# Tuning a minibinder against a Rab-GAP TBC domain protein

The target, a Rab-GAP TBC domain-containing protein from Stramenopiles: MQDIEADSYWCLTKLLDDIQVGVHPGLQRMVQRMEDLVRRCDGDLHGHIVETEQVQFVQFAFRWMNCLLMRECPLGAIVRLWDTYLCEESGFESFHVYVCAAILMTFGDQLKEMQFQDLVLFLQKLPTNEWAEDDIEPLLSRAYILQTYFADAPNHIPHK

The starting binder, 63 residues long: HPMTFKEQIEESIEILRILRQRALDKAEGASREHSEAVWRYMARLAQAGINDLELIIEEEAQQ

Predicted starting complex, target first:
């Protein structure tokens, strides 16, 4: 088989078992924060996933958070994404949540037309295997806009 | 001249090594234990990616 160019963009789906990688120290909080963002940004999408089709975010977002998208995107895209993370002075945990939310909302219109089985399968195998740096740049821009708009302000007083 | 498949993988490994070292440098400079752990976790992911790519090169070399 001639050069499978997709090989250069190969997702690291064979990443070693959980024993070698372990669990991301902030995983639970990141998944919860992502769900809260999606609910606030696109209540219809959130309602469709969680209420109508009864899919829990942890069923798909655990891997997105735990492996920092290494299993979802080709290596070239991941290299671009992680370079951005490493340039952040304040760390990447908060920004990665916005990146994952942006990915989900990128497919929002399609997801809203799917029922449980197709929805879960789609979220567990995103159609991102051909993404490159050019697909990552708009994603990063969207994530930055979301972060700027919804900044985590720890002293924000909720309504009673 | 276009890069061969092996050259592309080797370049990716080198980039991941750089990313891994940058994550370790961030961990060393972190003032909070949680931040240190998060950066070290990123370094472990980079190492896992390197291992995966090295296996691909080894399999190609033995065919």
């Amino acid at each position: 088989m001639q050069d499978i160019e997709a090989d250069s963009y190969w997702c690291l789906t064979k990443l070693l078992d959980d024993i070698q990688v372990g669990v991301h120290p902030g995983l639970q909080r990141m998944v919860q924060r992502m769900e809260d963002l999606v609910r606030r940004c696109d209540g219809d999408l959130h309602g469709h996933i969680v209420e109508t089709e009864q899919v829990q975010f942890v069923q798909f977002a655990f891997r997105w958070m735990n492996c920092l998208l290494m299993r979802e995107c080709p290596l070239g895209a991941i290299v671009r994404l992680w370079d951005t993370y490493l340039c952040e002075e304040s760390g990447f945990e908060s920004f990665h949540v916005y990146v994952c939310a942006a990915i989900l909302m990128t497919f929002g219109d399609q997801l809203k037309e799917m029922q449980f089985q197709d929805l879960v399968l789609f979220l567990q195998k995103l159609p991102t295997n051909e993404w490159a740096e050019d697909d990552i740049e708009p994603l990063l821009s969207r994530a930055y806009i979301l972060q700027t708009y919804f900044a985590d302000a720890p002293n924000h007083i909720p309504h009673k | 001249h276009p890069m061969t498949f092996k050259e592309q993988i080797e370049e990716s490994i080198e980039i991941l090594r750089i990313l891994r070292q940058r994550a370790l440098d961030k961990a060393e400079g972190a003032s909070r234990e949680h931040s240190e752990a998060v950066w070290r976790y990123m370094a472990r992911l980079a190492q896992a990616g390197i291992n995966d790519l090295e296996l691909i090169i080894e399999e190609e070399a033995q065919q």

The site combines helical target residues, including Leu75, Val79, Trp82, Asp83, Leu86, Phe92 and Glu93, with loop residues such as Val21 to Pro25. The binder meets it with two helices. All structures and binding changes here are computed predictions, not measurements. Each step is applied to, and compared with, the best design so far.

## Helix 1 beside target Val79 and Leu86

Q: How does I15D affect predicted binding?

A: It brings a large predicted loss. Binder Ile15 packs against target Val79, whereas the aspartate variant cannot be placed reliably on the target. A carboxylate is probably costly to bury against this nonpolar side chain.

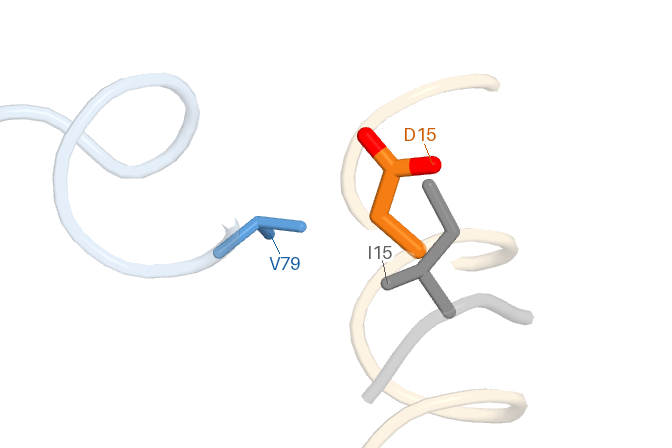
I15D near target Val79, with the old side chain in gray, the new one in orange and target residues in blue. These views use one predicted model apiece and draw its polar contacts as dashes; the text follows the consensus of the predictions, so the two can differ.

Q: What happens with K26R, further along helix 1?

A: Predicted affinity falls. Binder Lys26 rests on target Leu86 and hydrogen-bonds to the backbone of Glu88. With arginine, the binding arrangement becomes uncertain. The charge is unchanged, so the broader guanidinium tip may fit this backbone less well.

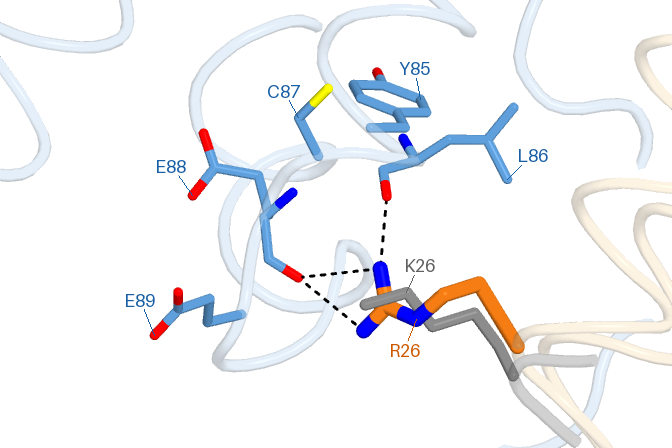
K26R beside target residues Tyr85 to Glu89.

## The face of helix 2

Q: How does V38A compare?

A: It is a large predicted gain and becomes the best design so far. Binder Ala38 packs against target Phe92 and Glu93 just as valine does, so the contacts alone do not explain the result. Alanine may relieve crowding, and it suits a helix better than branched valine.

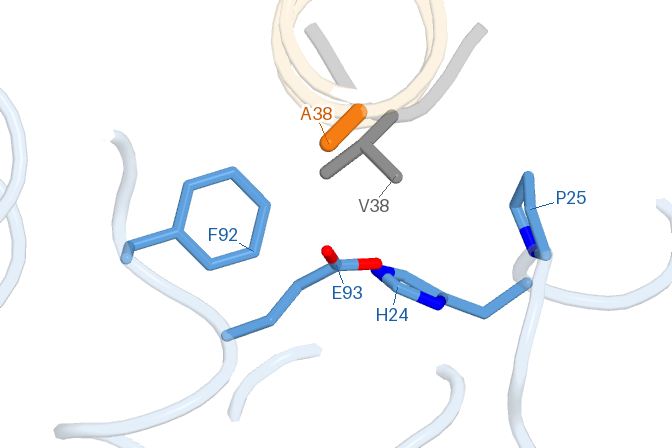
V38A with target His24, Pro25, Phe92 and Glu93.

Q: What does D52W do?

A: The variant is predicted to bind much worse. Binder Asp52 lies against target Leu15, and tryptophan also reaches Trp10 and Leu12. Meanwhile, binder Lys26 loses a hydrogen bond to the backbone of target Leu86. The bulky ring may shift the binder, offsetting its wider contact.

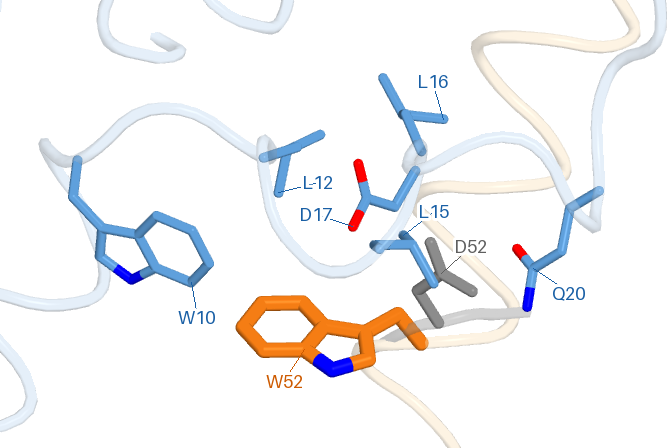
D52W among target Trp10, Leu12, Leu15, Leu16, Asp17 and Gln20.

Q: And A46L, on the same helix?

A: It scores below the best design so far. Binder Ala46 only grazes target Trp82, while leucine packs against it. Binder Leu19 gains contact with target Leu86, but binder Lys26 loses its bond to the target's Glu88 backbone. The added bulk may disturb the fit nearby.

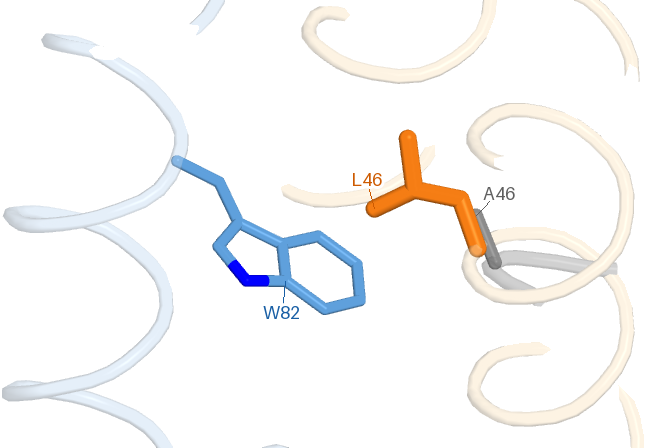
A46L next to target Trp82.

## Around target Leu75, Asp83 and Leu86

Q: What follows from R22Y on helix 1?

A: Predicted affinity falls steeply. Binder Arg22 forms a salt bridge with target Asp83 and packs on Leu86. Tyrosine cannot supply that positive charge, a likely reason why no dependable complex emerges.

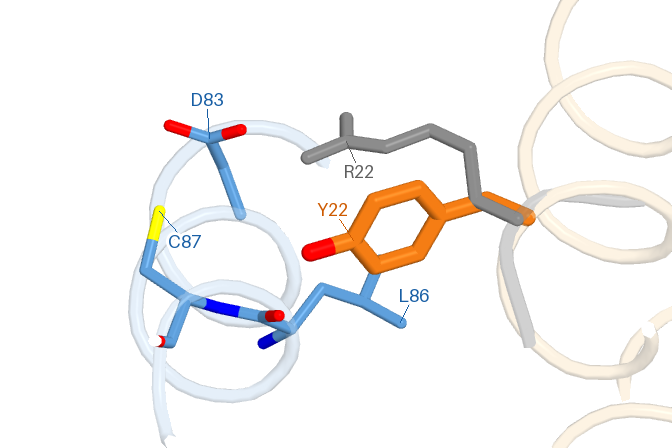
R22Y, laid onto the earlier design's pose, with target Asp83, Leu86 and Cys87.

Q: How does L16V+R22Q+M42Q fare?

A: The combination is a large predicted loss, with no reliable placement. Beforehand, binder Leu16 touches target Leu75, binder Arg22 pairs with target Asp83, and binder Met42 sits among target Leu68, Trp82, Tyr85, Leu86 and Phe92. The swaps shorten a nonpolar side chain, remove a charge and bring a polar amide into a hydrophobic pocket. Any of these could contribute.

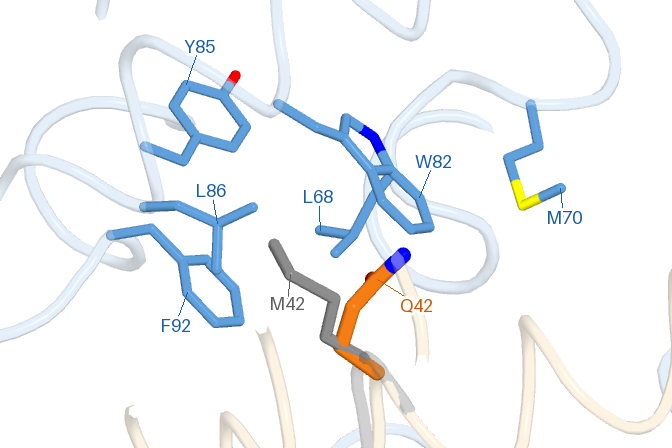
M42Q, laid onto the earlier design's pose, with target Leu68, Met70, Trp82, Tyr85, Leu86 and Phe92.

Q: What is the effect of A23N?

A: It is predicted to bind far worse. Binder Ala23 only brushes target Leu86, and the asparagine variant has no well-defined position on the target. A larger polar group may not fit here, and asparagine is also a poorer helix former.

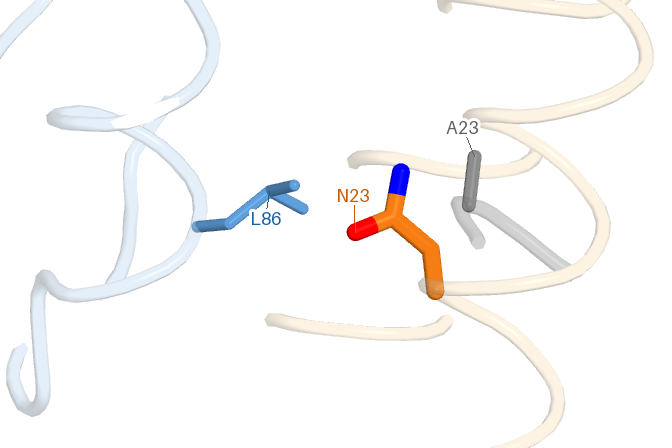
A23N near target Leu86.

Q: Where does L16M land?

A: It is a predicted loss. At binder position 16, both leucine and methionine pack against target Leu75, so the contacts offer no clear reason. Leucine's particular shape may simply fit better.

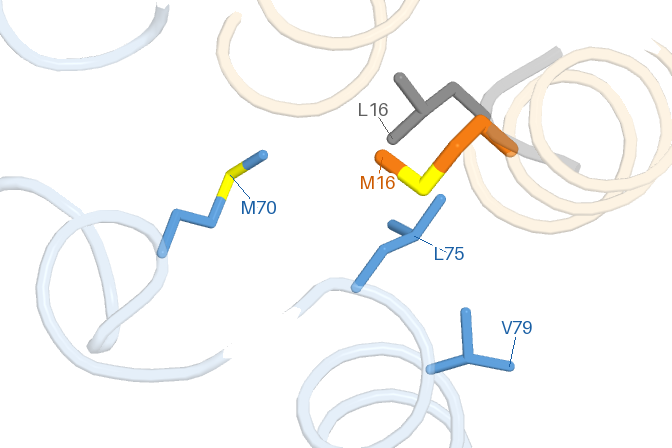
L16M with target Met70, Leu75 and Val79.

Q: What comes of L19I+R22Q+A48K?

A: Predicted affinity drops sharply, and the binding arrangement is uncertain. Before the swaps, binder Leu19 packs on target Val79 and Trp82, while binder Ala48 lightly touches target Leu16 and Val21. The variant changes the branching at 19, gives up the charge at 22 that pairs with target Asp83, and puts a long, charged chain at 48. Their effects cannot be separated.

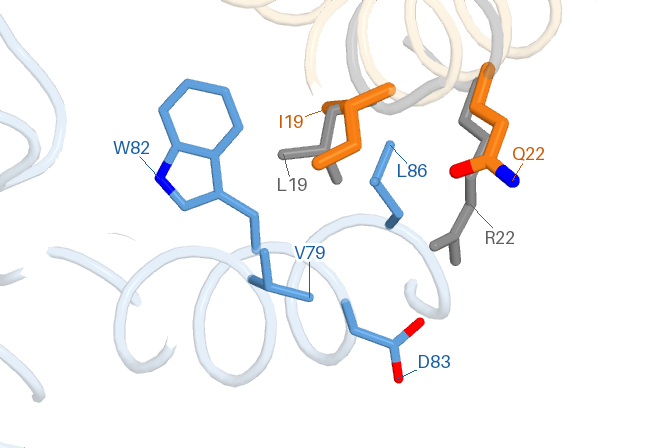
L19I and R22Q, laid onto the earlier design's pose, with target Val79, Trp82, Asp83 and Leu86.

Q: How does K26Y turn out?

A: It scores far below the best design so far. There, binder Lys26 packs on target Leu86 and hydrogen-bonds to the backbones of Leu86 and Glu88. Tyrosine, like arginine, leaves the placement in doubt, which suggests that lysine's slim chain and compact charged tip suit this spot.

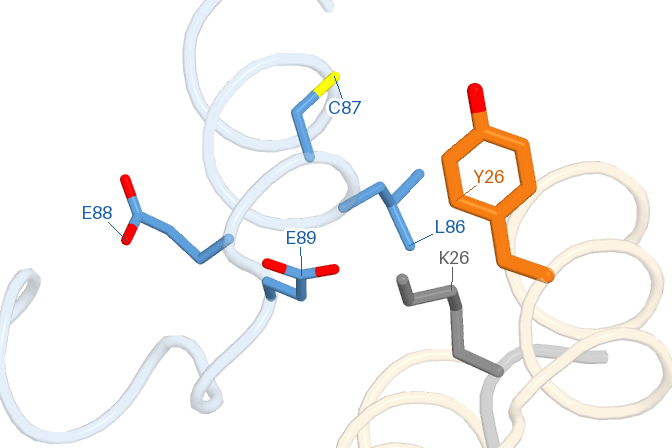
K26Y beside target Leu86, Cys87, Glu88 and Glu89.

Q: What about S12G, earlier in helix 1?

A: It is predicted to bind better and is carried forward alongside V38A. Serine and glycine at binder position 12 both make only glancing contact with target Leu75. The contacts leave the gain unexplained, especially as glycine usually destabilizes helices.

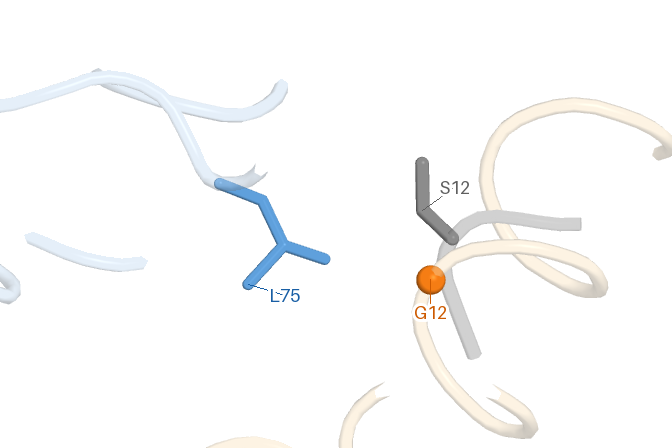
S12G near target Leu75.

Q: What does R22M change?

A: The result is a large predicted loss. Binder Met22 keeps arginine's packing on target Leu86 but loses the salt bridge to Asp83, and binder Lys26 loses its bond to the target's Glu88 backbone. Since the packing survives, the missing charge is the likely cause, as with tyrosine.

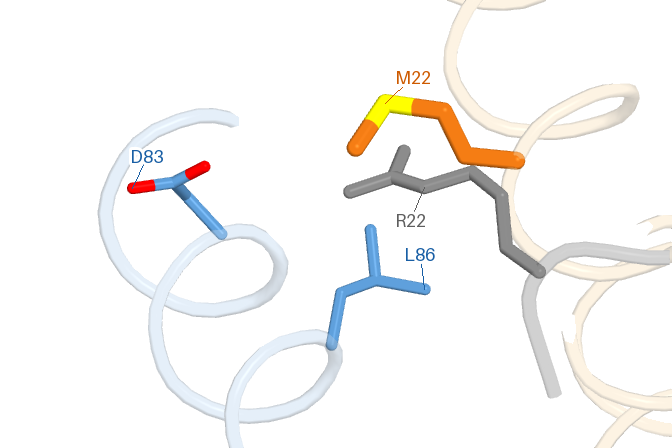
R22M with target Asp83 and Leu86.

## Facing the target's loops and Phe92

Q: How does Y41H+M42F+E60Y on helix 2 perform?

A: Predicted affinity rises, and all three swaps are carried forward. Binder Tyr41 packs on target His24 and Asn66, hydrogen-bonding to Asn66's side chain and backbone. His41 keeps that backbone bond, adds one to the backbone of target Val21, and lies along Val21 to His24. Binder Phe42 fills the same pocket as methionine, where its ring may suit the aromatic walls. Binder position 60 has no steady target contact before or after.

Elsewhere, binder His34 and Ala37 gain contact with target Pro25, and binder Leu19 with target Leu86. Binder Trp39 loses target Tyr85 and Gly91, and binder Lys26 loses its bond to the target's Glu88 backbone. No single swap can take the credit.

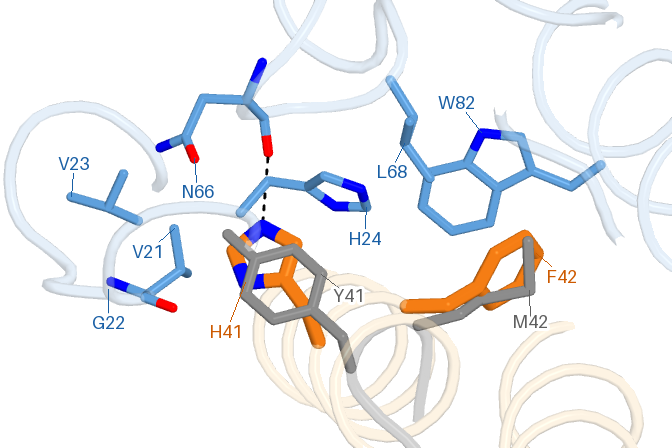
Y41H and M42F with target Val21 to His24, Asn66, Leu68 and Trp82.

Q: What results from R22S+H34L+W39A?

A: This variant is predicted to bind much worse. Binder Ser22 loses the salt bridge to target Asp83 and hardly reaches Leu86. Binder His34 packs on target Pro25 and hydrogen-bonds to Glu93, whereas leucine only skims Pro25 and Arg29. Binder Trp39 covers target Leu86 and Phe92, while alanine just grazes Phe92. Other contacts shift both ways, and stripping these polar and aromatic interactions together probably accounts for the loss.

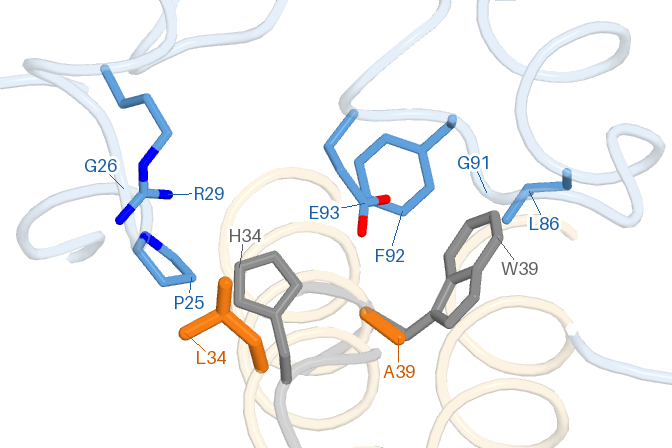
H34L and W39A with target Pro25, Gly26, Arg29, Leu86, Gly91, Phe92 and Glu93.

Q: Where does A38V+A46K+I56V leave predicted affinity?

A: It falls a long way, with no trustworthy placement. Beforehand, binder Ala38 meets target Phe92 and Glu93, binder Ala46 grazes target Trp82, and binder Ile56 packs on target Cys11. Restoring valine reverses an earlier predicted gain, lysine adds bulk and charge, and Val56 has less reach. Each could share the blame.

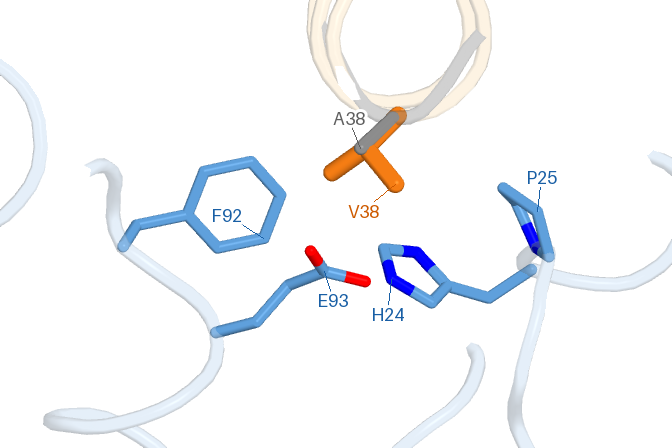
A38V, laid onto the earlier design's pose, with target His24, Pro25, Phe92 and Glu93.

## The whole interface

The best design overall carries S12G+V38A+Y41H+M42F+E60Y. It is predicted to bind far better than the start, and its interface is modelled with confidence.

Its sequence: HPMTFKEQIEEGIEILRILRQRALDKAEGASREHSEAAWRHFARLAQAGINDLELIIEEYAQQ

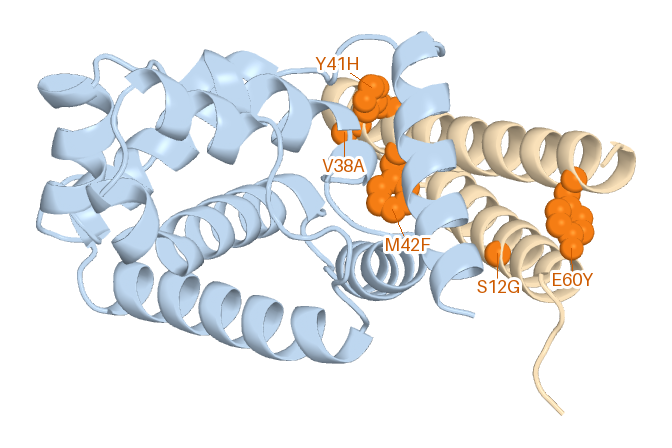
The final complex, with the target in pale blue, the binder in pale orange and the side chains that differ from the start as orange spheres.

On helix 1, the predictions favor nonpolar side chains at binder positions 15, 16 and 19, covering target Leu75, Val79, Trp82 and Leu86. They also favor binder Arg22 opposite target Asp83, and binder Lys26 reaching the backbone at target Leu86.

On helix 2, the modelled hydrophobic core is binder Trp39, Phe42 and Leu45, spread over target Leu68, Trp82, Leu86 and Phe92. Binder His34 and His41 supply hydrogen bonds to target Glu93 and to the Val21 and Asn66 backbones. Phe42 and His41 are supported only as part of a combined step.

Small residues are preferred at several binder positions: alanine at 23, 38 and 46, and glycine at 12. The predictions argue against removing the positive charge at 22, placing aspartate at 15, or adding bulk at 46 or 52 just to touch more of the target.